# Minibinder design against a bacterial NAD(P)-binding domain-containing protein

The target was a bacterial NAD(P)-binding domain-containing protein.

Target sequence: MNSIGIIGAGNIGRAFATALGRNNIRSTLSNSRGPESLRDLVAGLGPSIEAGTREEAASKDIVFVAVNWSKLPAALNGLPDFGGRIVIDVNNPI

Starting minibinder: QGPYRINLIYDKDKNRITFRYKNKVWIYEDGELVYEYYEDGGEPPSPADLRKVKKAATFIAKILQN

Folding the sequences together gives this model.
């Protein structure tokens, strides 16, 4: 498992991207608005973190789904099947 | 078969990450597996799935808890 994608750049997604950047782990961060909206954010997270489309993040070996429950359908809309890949649903306590 | 849908719950007060896949639970503290168990009810993972999911969980826990 060599690559990580993150769908959602809210507080949870940023926290994961920060930890990955601190460890110099190559990752793609995405949101619903597109990668240009994340330019300043990822510039502060280190060279291993890049902004990408939802489709690019969803193509990685491990995919973090870091969105609120209510936004989940929209966040995943139009994405291809994840196949046999690892998908991590990051839950906040209710 | 897939995807491997893994739930991750982070408790920062204890620096604890809980991973759940099917009825299997792994608990990591400070990047180390400290406890694991099967919940009552639910479907257990296959042996092959256990190996794949645990490998991913350990990798992620070590990154997040350093």
């Amino acid at each position: 498992m060599n690559s990580i994608g993150i769908i959602g750049a809210g507080n949870i997604g940023r926290a994961f991207a920060t930890a990955l950047g601190r460890n110099n782990i190559r990752s793609t961060l995405s949101n619903s608005r597109g990668p240009e909206s994340l330019r300043d954010l990822v510039a502060g997270l280190g060279p291993s973190i890049e902004a990408g489309t939802r489709e690019e993040a969803a193509s990685k070996d491990i995919v973090f789904v870091a969105v609120n429950w209510s936004k989940l359908p929209a966040a995943l809309n139009g994405l291809p099947d994840f196949g046999g890949r690892i998908v991590i649903d990051v839950n906040n306590p209710i | 078969q897939g995807p491997y849908r893994i739930n991750l719950i982070y408790d920062k007060d204890k620096n604890r990450i809980t991973f759940r896949y099917k009825n299997k639970v792994w608990i990591y503290e400070d990047g180390e597996l400290v406890y694991e168990y099967y919940e009552d009810g639910g479907e257990p993972p296959s042996p092959a799935d256990l190996r794949k999911v645990k490998k991913a969980a350990t990798f992620i826990a070590k990154i997040l808890q350093n």

All structures and binding changes described here were predicted by computer, and none was measured experimentally.

## The first strand and the helix face

Round 1 made the swaps R5→W, I9→F and K52→Y in the starting binder. On the first strand, R5 lay against target V87 and formed a salt bridge with target D89, while I9 grazed target N91. K52, on the helix, brushed target G84 and I86. The swaps were predicted to be tolerated without real gain, so the starting design remained the incumbent. W5 met target F82 and V87, F9 met target N92, and Y52 met target I86. These contacts may have been offset by losing the salt bridge and a backbone hydrogen bond from binder L8 to target N91.

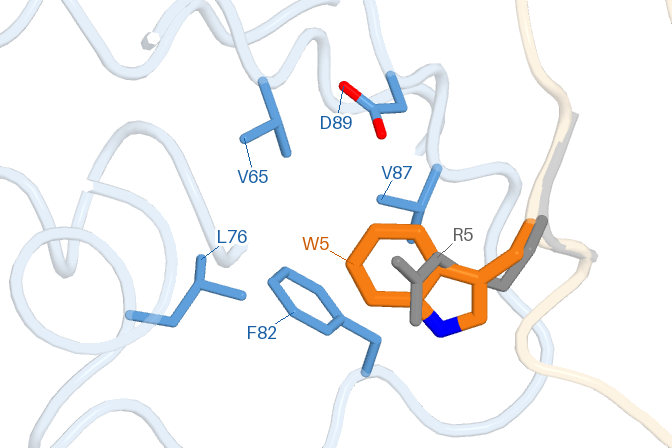
R5→W, with the old side chain in gray, the new one in orange, and target residues including F82, V87 and D89 in blue. Each close-up shows one of several predicted models, with close polar atoms joined by dashes; the text goes by what most predictions agree on, which may be fewer bonds.

Round 2 tried I6→F, F59→H and L64→F. The backbone of I6 was hydrogen-bonded to target V87 and D89, while F59 rested on target I62 and L64 on target F16. Predicted binding was far weaker, and the swaps were dropped. The binder could not be placed reliably, so no contacts explain the loss. Crowding by the new phenylalanines and a polar histidine on a hydrophobic surface are both possible causes.

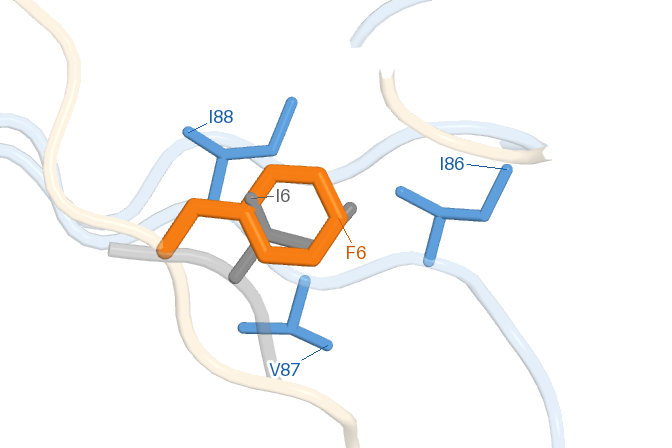
I6→F beside target I86, V87 and I88.

Round 3 combined I17→M, F59→W and L64→I. I17, on the second strand, had no lasting contact with the target, whereas F59 and L64 touched target I62 and F16 respectively. The set was predicted to improve binding and became the incumbent. W59 spread across target N2, I4, I25 and I62, and I64 reached target F16, A19 and L20. Binder M17 and Y10 also closed on target F16, although binder I63 left target L20. Fuller coverage of these mostly hydrophobic patches probably helped, but no single swap can be credited.

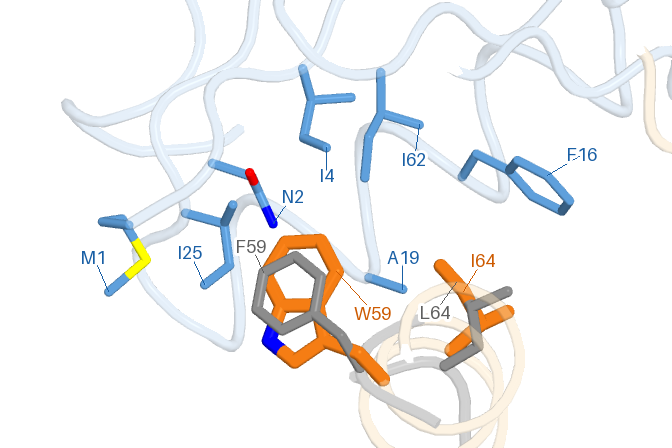
F59→W and L64→I among target I4, F16, A19, I25 and I62.

## The loops and the end of the helix

Round 4 changed the binder's loops with G2→E and K12→V. G2 only skimmed target G83 and G84, and K12 had no regular partner on the target. The pair was predicted to be advantageous and was carried forward. E2 and V12 engaged the target no more than their predecessors had, while binder W59 lost target N2 and binder I60 lost target I88. The contacts do not account for the gain.

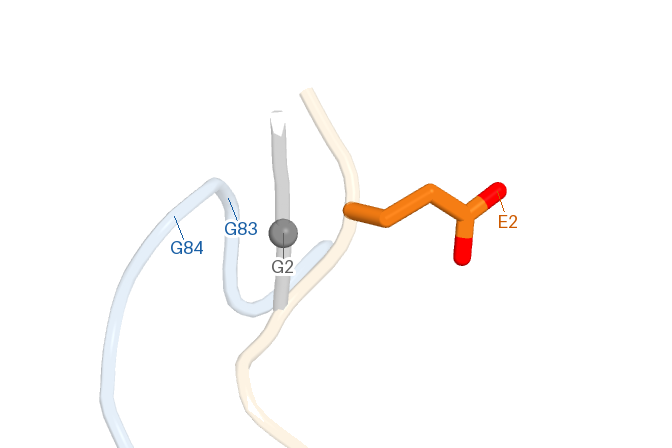
G2→E next to target G83 and G84.

Round 5 introduced D49→E, K52→Y and I63→V along the helix. D49 was clear of the target, and K52 leaned on target I86. I63 sat against target N23 and I25, with a backbone hydrogen bond to N23. Predicted binding was weaker, and the incumbent stood. E49 stayed clear and Y52 kept target I86, while V63 held target N23 but lost I25. The shorter side chain may have left a gap in this setting, though the other swaps could also have contributed.

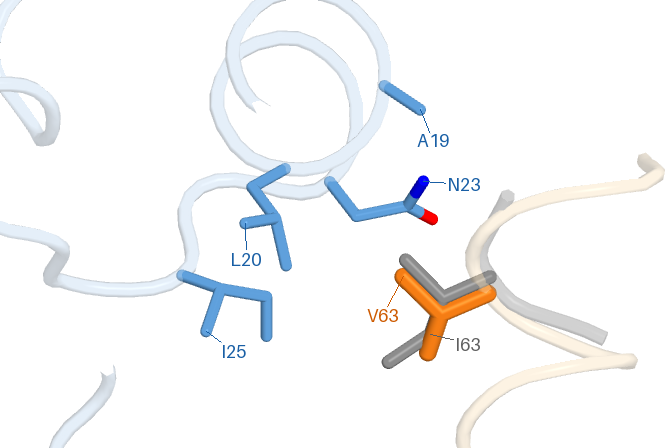
I63→V with target A19, L20, N23 and I25.

Round 6 brought together E2→Y, I6→A and I63→L. E2 lay at the fringe of target G83 and G84, and I63 contacted target N23 and I25. I6 paired with the target strand at V87 and D89 and touched I88 between them. The swaps were predicted to impair binding severely and were discarded. No dependable bound structure emerged. Alanine may have removed packing that supported the strand pairing, but its effect was not isolated.

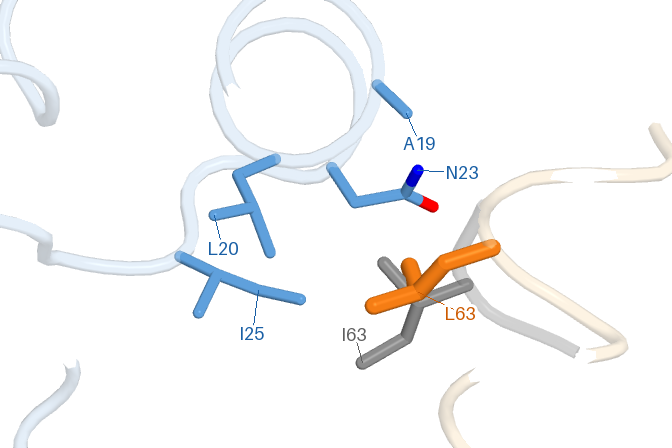
I63→L near target A19, L20, N23 and I25.

## The strand pairing and the packing around it

Round 7 paired R5→I with K52→E, replacing residues that rested on target V87 and I86 respectively. The pair was predicted to be damaging and was not kept. I5 made only glancing contact with target V87, and E52 came away from the target. Arginine and lysine can pack through their long aliphatic stems, and the shorter replacements probably lacked that reach.

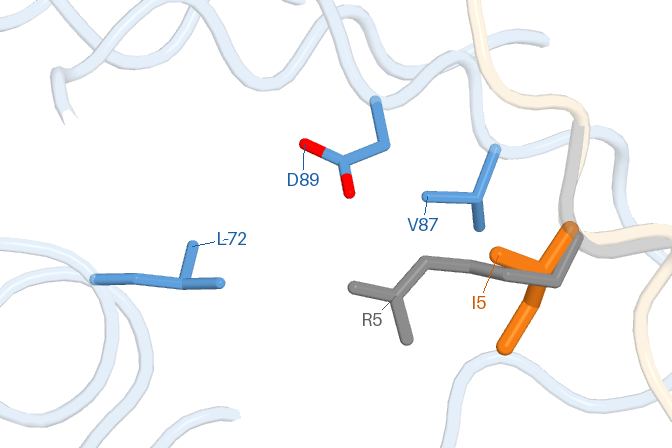
R5→I beside target L72, V87 and D89.

Round 8 tested M17→V and I60→P. M17 had touched target F16, and I60 had touched target F64. Predicted binding was much weaker, leaving the incumbent in place. P60 contacted both of those target phenylalanines, but V17 did not reach target F16, and binder L8 and Y10 lost it too. Uncovering that ring was a plausible cost. Proline, which has no backbone amide hydrogen to donate, may also have distorted the helix.

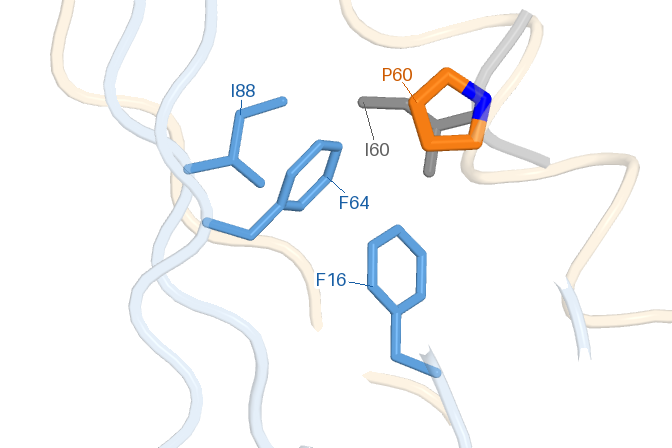
I60→P among target F16, F64 and I88.

Round 9 made P3→F and R5→N, where P3 had rested against target F82 and R5 against target V87. These swaps were predicted to be highly damaging and were set aside. F3 touched target F82 and V87, whereas N5 only grazed target V87 and D89. Other contacts appeared, including a backbone hydrogen bond from binder E2 to target G84, so the contacts explain the size of the loss poorly. Losing proline's rigidity or arginine's reach may have mattered.

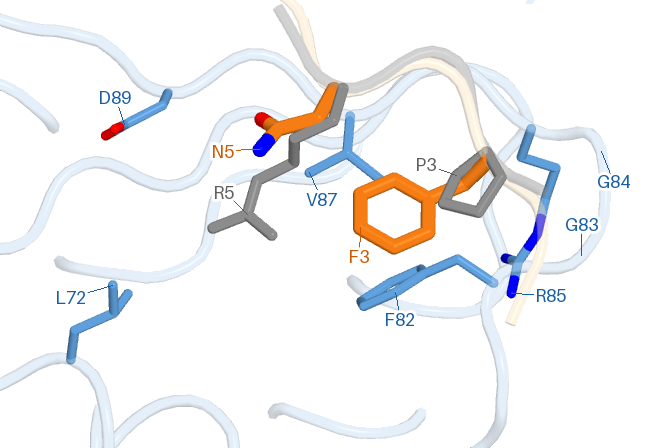
P3→F and R5→N with target residues including F82, G84, V87 and D89.

Round 10 combined E2→D, D11→G and I63→V. E2 brushed target G83 and G84, D11 lay on target P93, and I63 met target N23 and I25. The combination was predicted to impair binding, and the incumbent was retained. D2 behaved like E2, but G11 lost target P93, and V63 kept only its backbone hydrogen bond to target N23. Reduced packing at both sites was a likely cause, perhaps compounded by a flexible glycine in the strand.

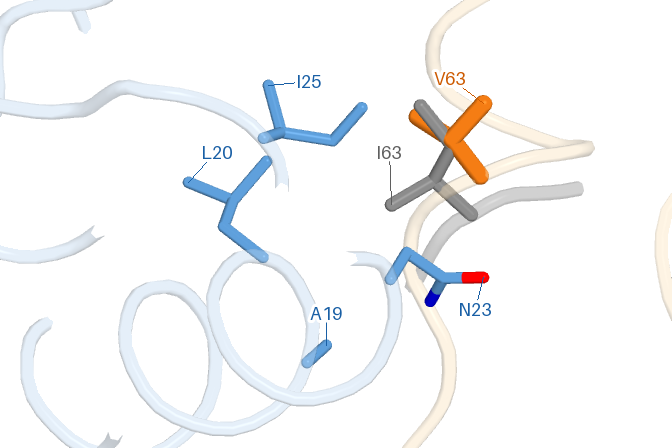
I63→V facing target A19, L20, N23 and I25.

Round 11 tried Q1→Y and I63→T. Q1 made light contact with target D81, G83 and G84, and I63 was seated against target N23 and I25. Predicted binding was far weaker, so neither swap was kept. Y1 skimmed only target G83. T63 retained target I25 and the backbone hydrogen bond to target N23, but no longer packed against N23. These modest changes hardly explain so large a drop, although threonine's hydroxyl may have been poorly suited to its hydrophobic neighbors.

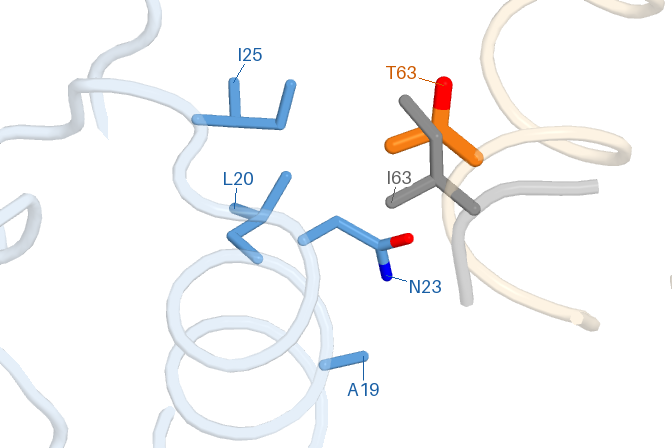
I63→T alongside target A19, L20, N23 and I25.

## Around target F16 and its helix

Round 12 introduced E2→H and L8→T. E2 was in marginal contact with target G83 and G84. L8 nestled among target F16, I88 and V90 while its backbone bonded to target D89 and N91. The swaps were predicted to impair binding and were dropped. H2 remained peripheral. T8 preserved the backbone bonds and the other packing but lost target F16, and binder W59 lost target I25. This suggests that strand pairing needed the support of hydrophobic coverage nearby.

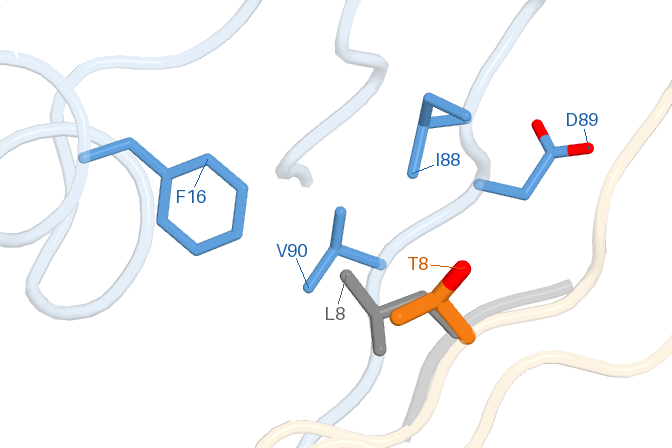
L8→T with target F16, I88, D89 and V90.

Round 13 altered neighboring helix positions with I63→M and I64→V. I63 had contacted target N23 and I25, and I64 had contacted target F16. Predicted binding was weaker, and the incumbent was unchanged. M63 still touched target I25, and both new residues made backbone hydrogen bonds to target N23. However, V64 fell short of target F16 and binder W59 slipped off target I25, losses that probably outweighed the added hydrogen bonding.

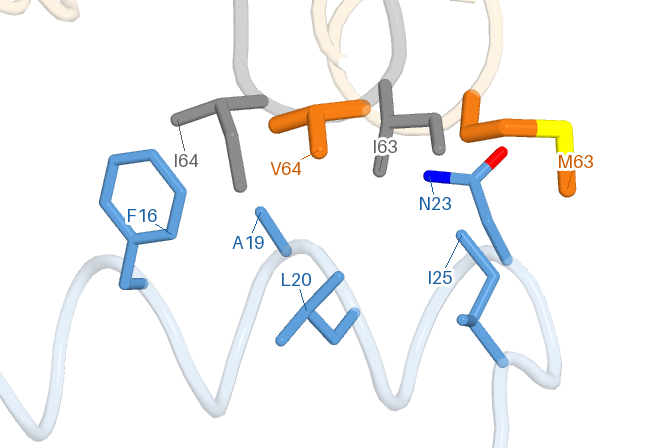
I63→M and I64→V near target F16, A19, L20, N23 and I25.

Round 14 made D11→S and I64→Y, at positions that touched target P93 and F16 respectively. The pair was predicted to be damaging and was not adopted. Y64 reached target A15, F16 and A19 and made a backbone hydrogen bond to target R22. Meanwhile, S11 disengaged, binder W59 lost target I25, and binder Y10 lost both target F16 and its backbone bond to target N91. The bulky tyrosine may have gained its contacts at its neighbors' expense.

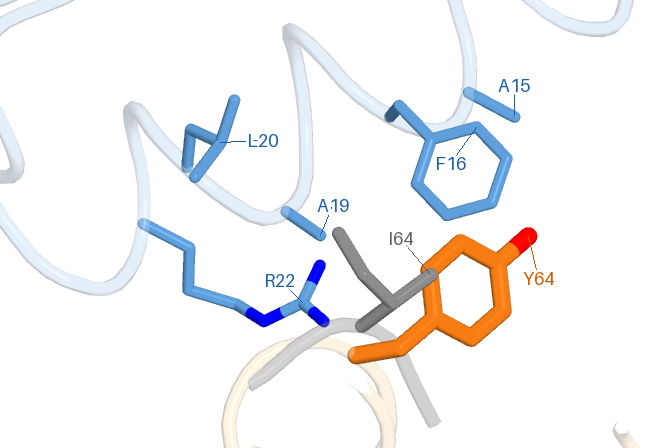
I64→Y against target A15, F16, A19, L20 and R22.

Round 15 tested V12→P, Y28→F and I63→V. Neither V12 nor Y28, on the third strand, consistently met the target, while I63 lay against target N23 and I25. Predicted binding was essentially unchanged, and the incumbent stayed. P12 grazed target N92, F28 remained out of contact, and V63 kept target N23 but not I25. Valine had made the same contacts in round 5, so the differing outcomes probably reflected the accompanying swaps.

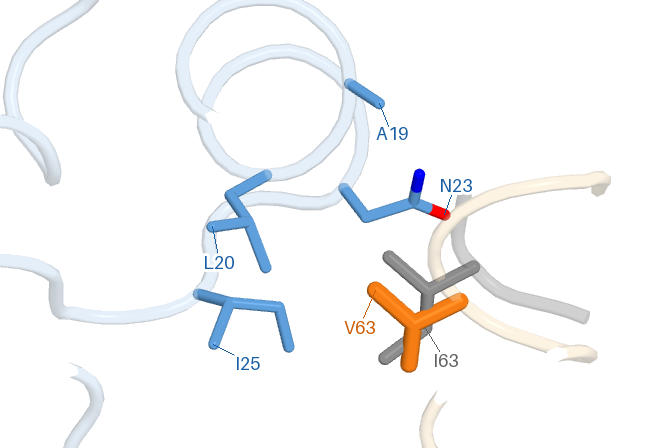
I63→V beside target A19, L20, N23 and I25.

## The helix face and the binder's N-terminus

Round 16 combined R5→K, W59→L and I64→V. R5 had rested on target V87, W59 had spanned target I4, I25 and I62, and I64 had met target F16. The set was predicted to impair binding and was discarded. K5 only brushed target V87, L59 scarcely reached target I62, and V64 touched target A19 in place of F16. Every replacement was smaller, and the interface was probably left underfilled.

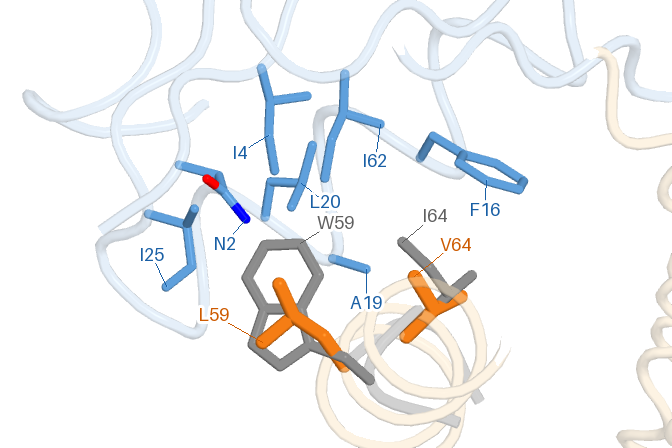
I64→V and W59→L with target residues including I4, F16, A19, I25 and I62.

Round 17 paired A57→L with I63→V. A57 had no persistent target contact, and I63 touched target N23 and I25. Predicted binding was stronger, and this design became the incumbent. L57 just reached target I88, while V63 settled on target L20 and I25 and kept its backbone bond to target N23. Binder F19, I60 and I64 gained target I88, I62 and F64 respectively. In exchange, binder Y10 lost its backbone bond to target N91, and binder D11 and K52 stopped packing against target P93 and I86. Since valine had brought no gain in other combinations, leucine may have reseated the helix in a way that suited it, but A57→L was never tested alone.

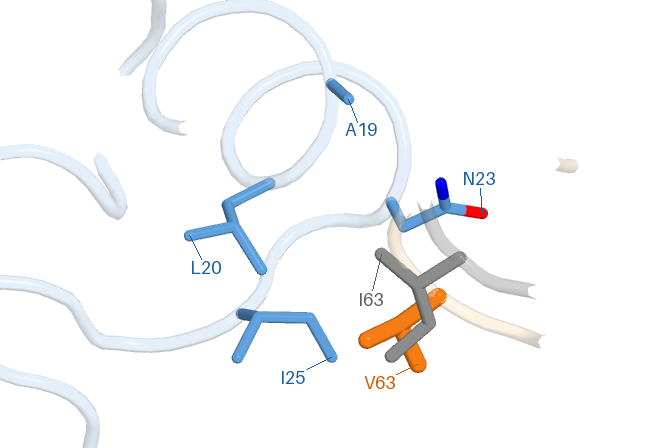
I63→V among target A19, L20, N23 and I25.

Round 18 tried Q1→Y and Y4→S. Q1 lay against target G83. Y4 covered target G84 and I86 and formed backbone hydrogen bonds with target R85 and V87. The swaps were predicted to be severely damaging and were rejected. Y1 moved to target P73, and S4 lost the backbone bonds, keeping only a faint contact with target V87. Farther away, binder V63 lost target L20 and binder I64 lost target F64. The ring of Y4 had probably helped anchor the start of the strand, though Y1 may have shared in the disruption.

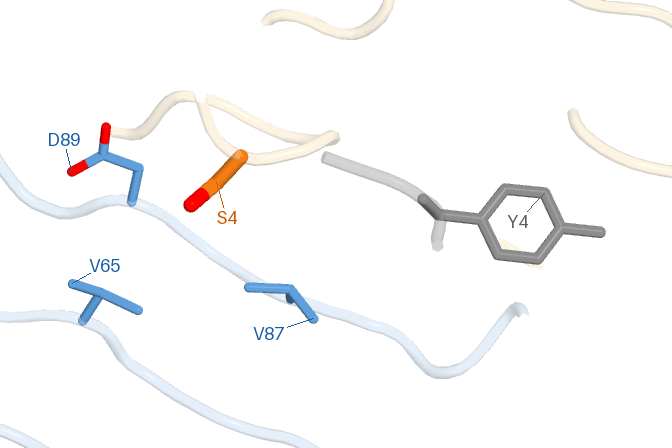
Y4→S near target V65, V87 and D89, with the old binder overlaid on the new pose.

## The whole interface

The best design overall came from round 17, and its predicted binding was far stronger than that of the starting design. It carried G2→E, K12→V, I17→M, A57→L, F59→W, I63→V and L64→I.

Final minibinder: QEPYRINLIYDVDKNRMTFRYKNKVWIYEDGELVYEYYEDGGEPPSPADLRKVKKALTWIAKVIQN

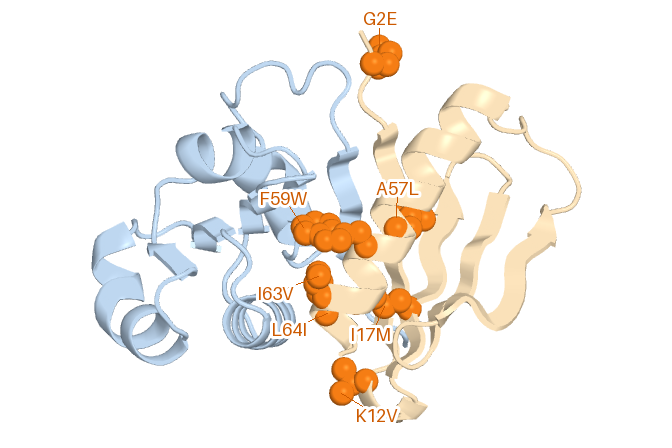
The final complex, with the target in pale blue, the binder in pale orange, and side chains that differ from the start as orange spheres.

The predictions favored a binder that paired a strand with the target backbone from R85 to N91 and covered the adjoining hydrophobic surface. Binder Y4, I6 and L8 carried that pairing, with an aromatic ring at position 4 and medium-sized aliphatic side chains at 6 and 8. Beside them, the favored residues were proline at 3, against target F82, and a long, positively charged arginine at 5, which reached target V87 and D89. Target F16 was enclosed by binder L8, Y10, M17 and I64.

On the binder's helix, the predictions favored a large aromatic at 59, where tryptophan covered target M1, I4, I25 and I62, and isoleucines at 60 and 64 against target F64. Position 63 suited a branched hydrophobic residue, with valine coming out ahead only alongside L57. Binder E2 and V12 were favored as a pair, for reasons the contacts did not reveal.

Because swaps always came in groups, the things to avoid are inferences. Predicted binding was weaker in designs that put small or polar residues at binder positions 4, 8, 59 or 63, or that markedly changed side-chain size at 6 or 64. The same held for designs that shortened R5, replaced D11 with a smaller residue, or placed proline at 60. New contacts elsewhere generally did not make up for disturbing the strand pairing or uncovering target F16.